# Fitting a minibinder to a helical face of a DUF2508 protein

The starting design is an 89-residue helical minibinder that lies against the helices of its target, a DUF2508 domain-containing protein from Bacillota.

Target sequence: MPKNKRSEKVRRAELSRYACEIGTIRENLSEAYSQFNSTSDPDALDACIFEISALRSRYNTALKHYRDRFY

Starting design: SPSPYVAGLVDLLIETIREGGPDEEELLEELRELAEELGISPEVWEAMVNAARKHRDISADGAAELLVRLIEALGTAKSDEEFARLIAQ

In silico complex, binder last:
Amino acid sequence: MPKNKRSEKVRRAELSRYACEIGTIRENLSEAYSQFNSTSDPDALDACIFEISALRSRYNTALKHYRDRFY
Amino acid sequence: SPSPYVAGLVDLLIETIREGGPDEEELLEELRELAEELGISPEVWEAMVNAARKHRDISADGAAELLVRLIEALGTAKSDEEFARLIAQ
Repeated sequence: MPKNKRSEKVRRAELSRYACEIGTIRENLSEAYSQFNSTSDPDALDACIFEISALRSRYNTALKHYRDRFY
Repeated sequence: SPSPYVAGLVDLLIETIREGGPDEEELLEELRELAEELGISPEVWEAMVNAARKHRDISADGAAELLVRLIEALGTAKSDEEFARLIAQ
């Protein structure tokens, strides 16, 4: 059983997981921005700002892991 | 609208081209194979690669804007020709 075929399948599964994770974070960011834009309560706005900041950090980390894995 | 999975793929395509590096071509080929599994036609794939290459030297903000345009075109276009027209704007 060739190692290259097994390694290729594992690497494609990794790329799939990166794409899925990054896409999910993007969807969550879109929802958080929508919530921010539809909210007028100052405490709720503060909560949205923290959530957006956390999601942006997770997004940048996911892209950094991709770069570190493949570059 | 495209799935999160497809949106993430387009993000990786743009990131790969903007970063460049010695493994760019190999990574693009692997991303192409994933795109094929997700139902993205070869014509649509090549149009996205060409768009990303045209804009490889843009800022991070410009890359984010390109990503939004590609995702919107994927969700809006009813044909590969309409897709190409939408992203040429």

Binder helix 1 sets L12 among target Y18, A19, I22 and Y66. Helix 2 rests L27 on target F70 and Y71, lays L34 against target L15 and S16, and pairs several glutamates with target R11 and R12. From helix 4, L67 reaches target R26.

All structures and outcomes here are computed rather than measured, so every verdict on binding is a prediction from scoring a modelled interface. Each variant is made from, and compared with, the best design so far, called the incumbent.

## The hydrophobic center and its flanking arginines

The first variant combines L12A/E30D and is a large predicted loss. The model finds no reliable placement for it. Alanine removes most of the side chain that sits among target Y18, A19, I22 and Y66, while aspartate shortens the acid that pairs with target R11. Either replacement could be responsible.

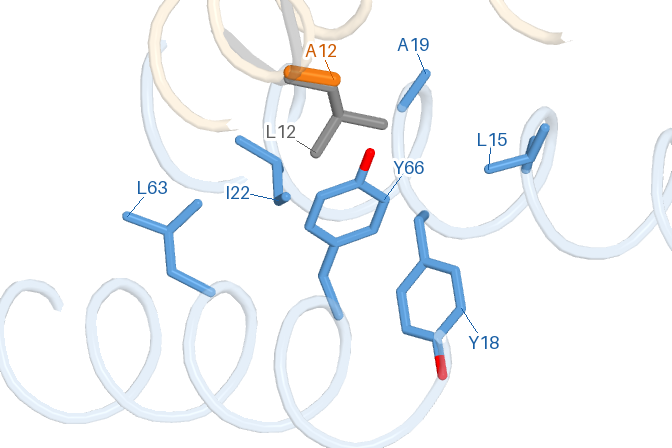
L12A laid onto the earlier pose, with the old side chain gray, the new one orange, and target L15, Y18, A19, I22, L63 and Y66 blue. Here and below, any dashes link polar atoms that lie close in one sampled model; the text follows the consensus of the predictions, so the two can differ.

V68E, on helix 4, is a predicted gain. Valine only grazes target R26, whereas glutamate forms a salt bridge with it, so added reach and opposite charge probably explain the result. On helix 2, binder L31 takes over from L34 in contacting target L15. This variant becomes the incumbent.

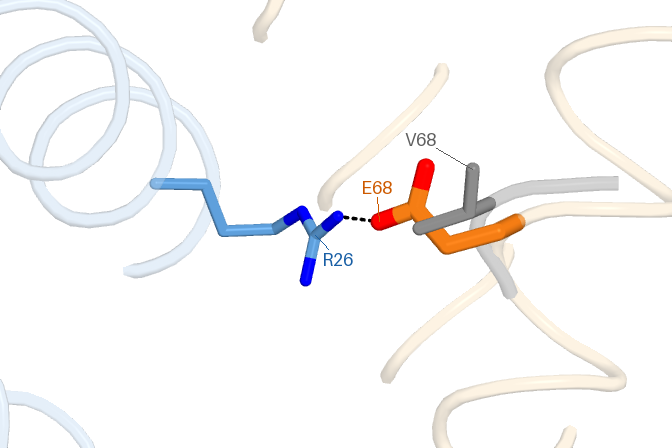
V68E beside target R26.

With L27E, the design is far less likely to bind, by the model, and has no dependable pose. Binder L27 lies against the rings of target F70 and Y71. A carboxylate is costly to take out of water and presumably makes a poor partner for this aromatic patch.

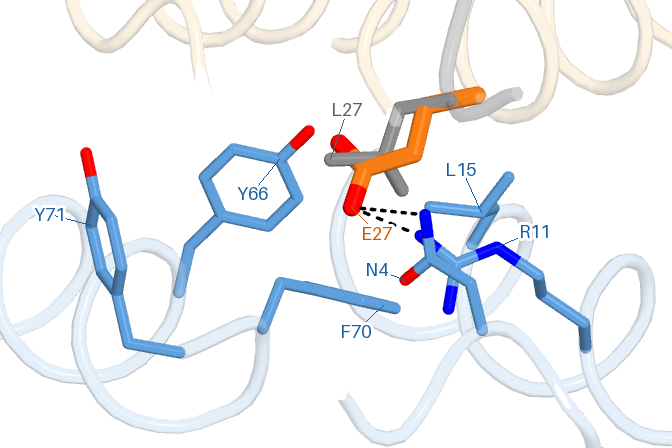
L27E with target N4, R11, L15, Y66, F70 and Y71.

E37H/E68L is far inferior by the score. On helix 2, histidine still touches target R12 but loses the salt bridge, and on helix 4, leucine gives up the bridge to target R26 without finding another steady contact. Binder Y5 also loses its hydrogen bond to target S16. The missing charge pairs are a plausible cause, though their shares cannot be separated.

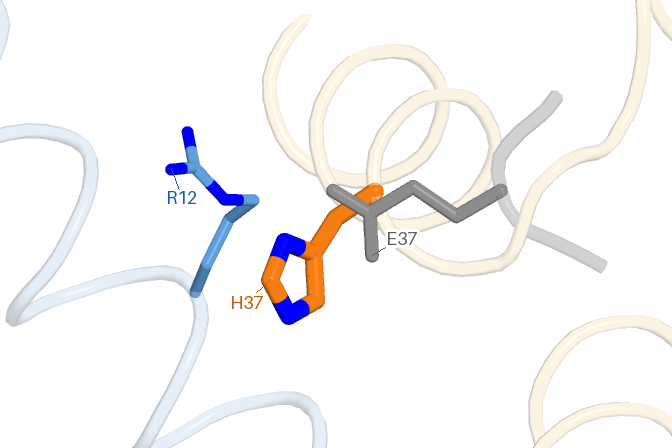
E37H beside target R12.

## Helices 1 and 2 along the target's L15 to G23 stretch

L12Y brings a large predicted loss. The binder can no longer be placed with confidence, which suggests that the site between target A19, I22 and Y66 cannot accommodate a long, rigid ring with a polar tip.

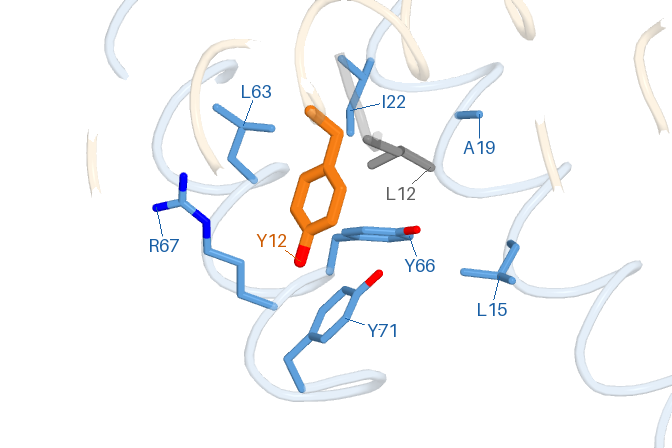
L12Y among target L15, A19, I22, L63, Y66, R67 and Y71.

The pair P22E/L34V is inferior by the score. Binder position 22 lies in a loop and makes no lasting target contact as either residue. At position 34, the shorter valine touches target L15 instead of S16. Binder Y5 loses its hydrogen bond to target S16, and binder E30 its contact with target L15. Altered packing may be to blame, but removing a proline could also loosen the loop.

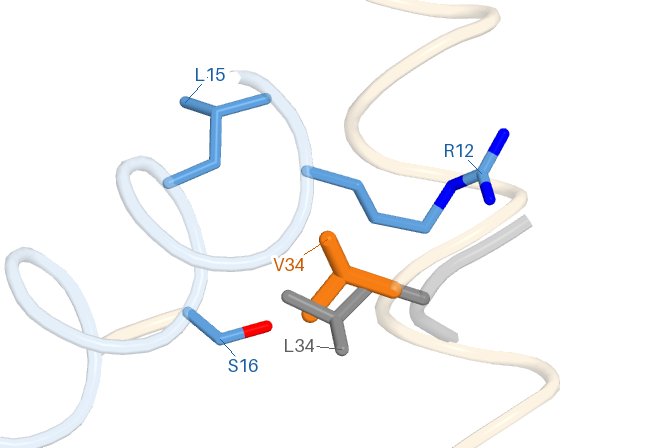
L34V with target R12, L15 and S16.

Y5N/G8V, both on helix 1, makes the design much less likely to bind, by the model. No trustworthy pose emerges. In the incumbent, Y5 hydrogen-bonds to target S16 and covers A19 and C20, while G8 skims target A19, I22 and G23. Losing the ring could matter, as could forcing a branched side chain into the space beside a glycine.

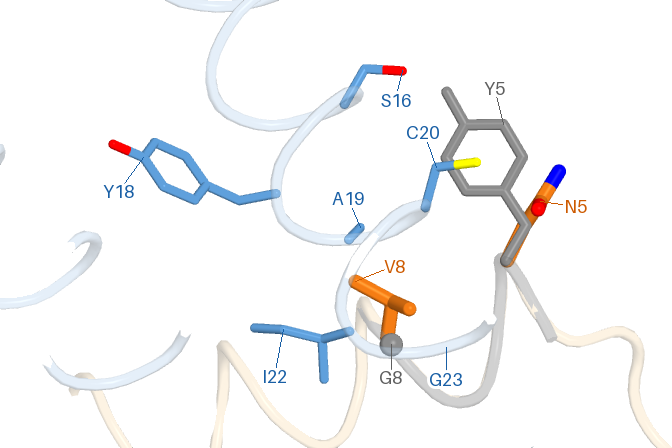
Y5N/G8V laid onto the earlier pose, with target S16, Y18, A19, C20, I22 and G23.

Y5N alone is about level by the score, and the incumbent stays. Asparagine keeps only the contact with target C20, while binder L34 regains target L15. The tyrosine therefore seems dispensable. This points to G8V, alone or together with Y5N, as the trouble in the previous variant, probably through crowding.

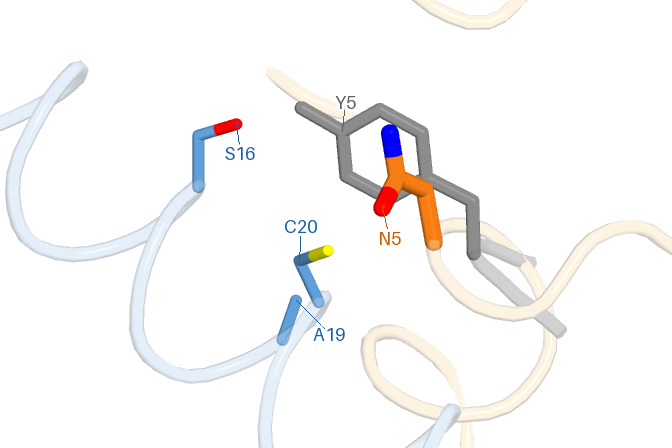
Y5N beside target S16, A19 and C20.

L12F is far inferior by the score and leaves the binder's placement uncertain. Phenylalanine lacks tyrosine's hydroxyl yet also fares badly, so ring size and shape are a likelier obstacle at this site than polarity.

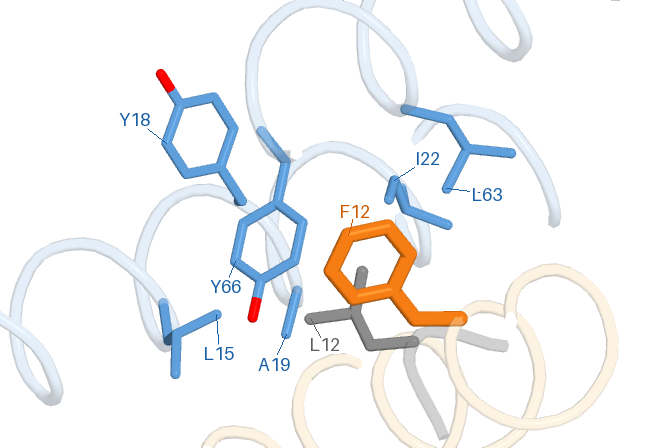
L12F among target L15, Y18, A19, I22, L63 and Y66.

For L9E/L12V, the result is a large predicted loss. Binder position 9 only brushes target A19 before and after. Valine at position 12 keeps target Y66 but no longer reaches Y18, A19 or I22. An underfilled site is a reasonable explanation, although the new charge at position 9 may contribute.

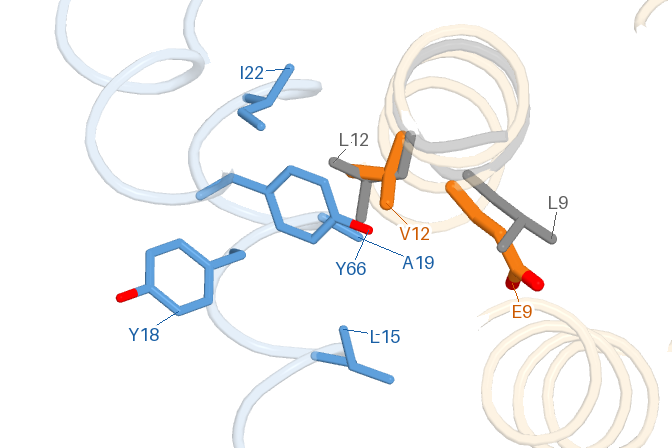
L9E/L12V with target L15, Y18, A19, I22 and Y66.

On its own, L12A is far less likely to bind, by the model, and yields no reliable pose. Trimming this leucine is thus enough for a large predicted loss without E30D, whose own effect remains unknown. A methyl group appears too small for the site, just as a ring appears too bulky.

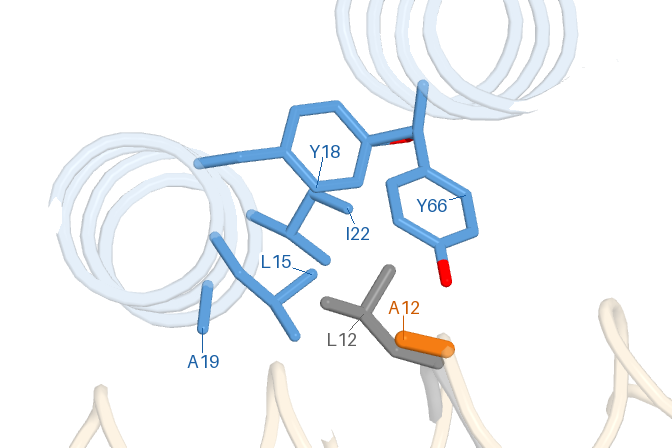
L12A among target L15, Y18, A19, I22 and Y66.

L9M/E30F is a predicted loss. Methionine, like leucine, has only glancing contact with target A19. Phenylalanine at position 30 lies against target E8 and R11, giving up the salt bridge to R11 and the contact with target L15. The ring may be a poor trade for an acid in such charged surroundings, but neither replacement is tested alone.

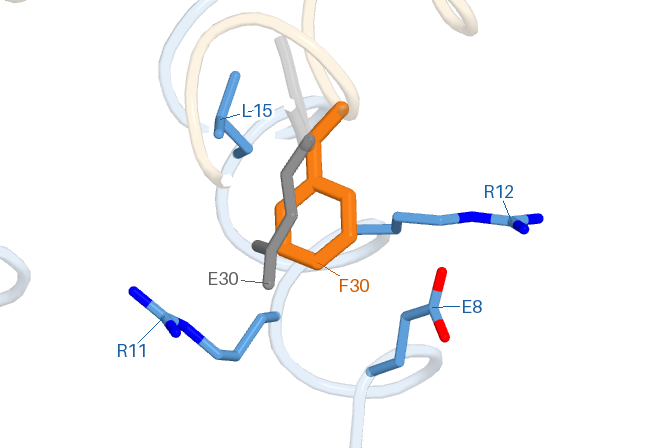
E30F with target E8, R11, R12 and L15.

## The surfaces around target Y66, S16 and R26

Y5E/E15L is superior by the score. Glutamate at position 5 keeps the hydrogen bond to target S16 and the contact with C20. The new binder L15 rests on target Y66, and binder E19 takes over the salt bridge to target R67. Meanwhile, binder L12 loses contact with target Y18, and binder T16 loses hydrogen bonds to target Y66 and Y71. A nonpolar neighbor may suit the Y66 ring while another acid serves the arginine, but the credit belongs to the pair. Both replacements pass into the incumbent.

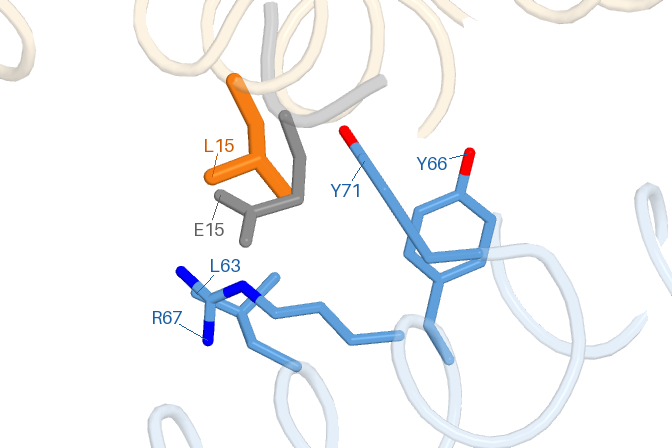
E15L with target L63, Y66, R67 and Y71.

Against this incumbent, L12I/L34V is less likely to bind, by the model. Both new side chains keep their predecessors' partners, and isoleucine even adds target Y18, although binder E5 loses its hydrogen bond to target S16. The contacts explain little here. One possibility is that side chains branched next to the backbone suit these helices less well than leucine.

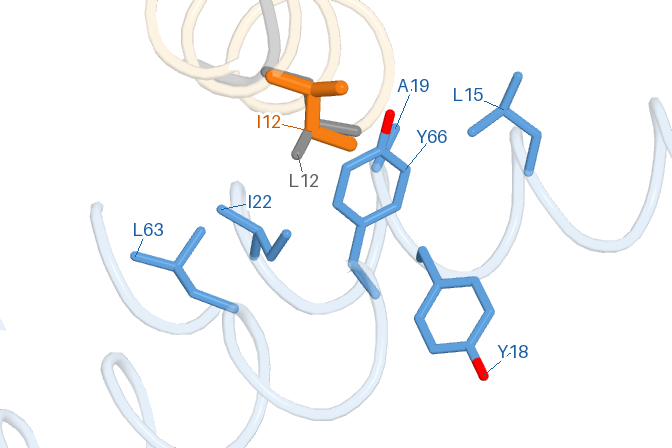
L12I among target L15, Y18, A19, I22, L63 and Y66.

L34T/E68W gives a large predicted loss. The smaller, more polar threonine keeps target L15 but lets go of R12 and S16, and tryptophan finds no steady partner. Binder D11 now pairs with target R26 in place of E68, and binder E5 loses its hydrogen bond to target S16. Thinner packing on helix 2 and the missing acid on helix 4 could both contribute.

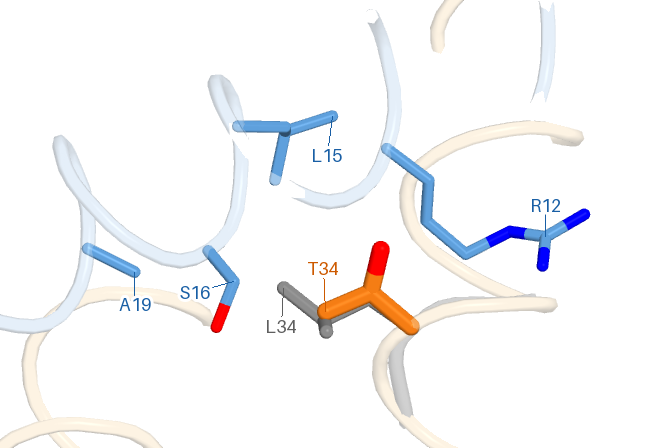
L34T with target R12, L15, S16 and A19.

L67A, on helix 4, is a predicted gain and joins the incumbent. Leucine lies against target R26, whereas alanine scarcely reaches it, and binder D11 gains a salt bridge to that arginine. Binder L12 also recovers target Y18, and binder L15 adds target L63. The smaller side chain may give the arginine room to meet D11 and let helix 1 settle more closely.

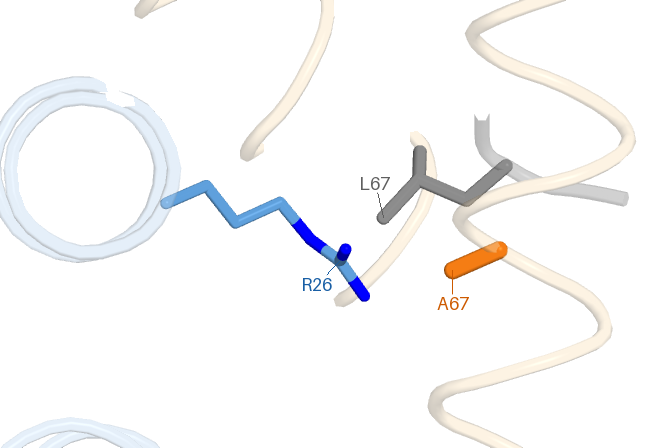
L67A beside target R26.

## The whole interface

The best design overall carries Y5E/E15L/L67A/V68E. It is far superior to the start by the score, and its interface is modelled with confidence.

Final design: SPSPEVAGLVDLLILTIREGGPDEEELLEELRELAEELGISPEVWEAMVNAARKHRDISADGAAELAERLIEALGTAKSDEEFARLIAQ

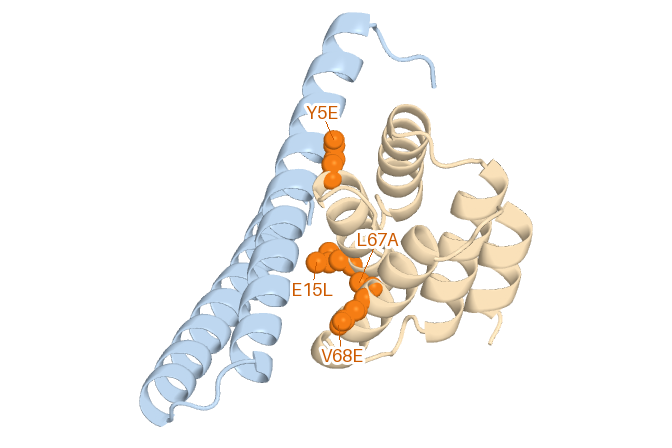
The final complex, with the target pale blue, the binder pale orange and the side chains that differ from the start as orange spheres.

The predictions favor leucine at binder position 12, facing target Y18, A19, I22 and Y66. Alanine and aromatic rings each bring large predicted losses there, and variants containing valine or isoleucine also fall behind, though alongside other replacements. Leucine is likewise favored over glutamate at position 27, against target F70 and Y71. On the evidence of paired replacements, it also suits position 34, against target R12, L15 and S16, and position 15, against target L63, Y66 and R67.

Around these nonpolar contacts, the predictions favor acids near the target's arginines: binder D11 with R26, E19 with R67, E33 and E37 with R12, and E30 beside R11. Glutamate at binder position 68 is a predicted gain when introduced, although D11 is the evident salt-bridge partner of target R26 in the final model.

Binder position 5 tolerates polar side chains smaller than tyrosine, position 67 does better with alanine than leucine, and position 8 is probably best left as glycine. By the model, the changes to avoid are resizing the central leucine, putting an acid against the aromatic patch, crowding helix 1 where it runs close to the target, and stripping away acids when no neighbor can take over their salt bridges.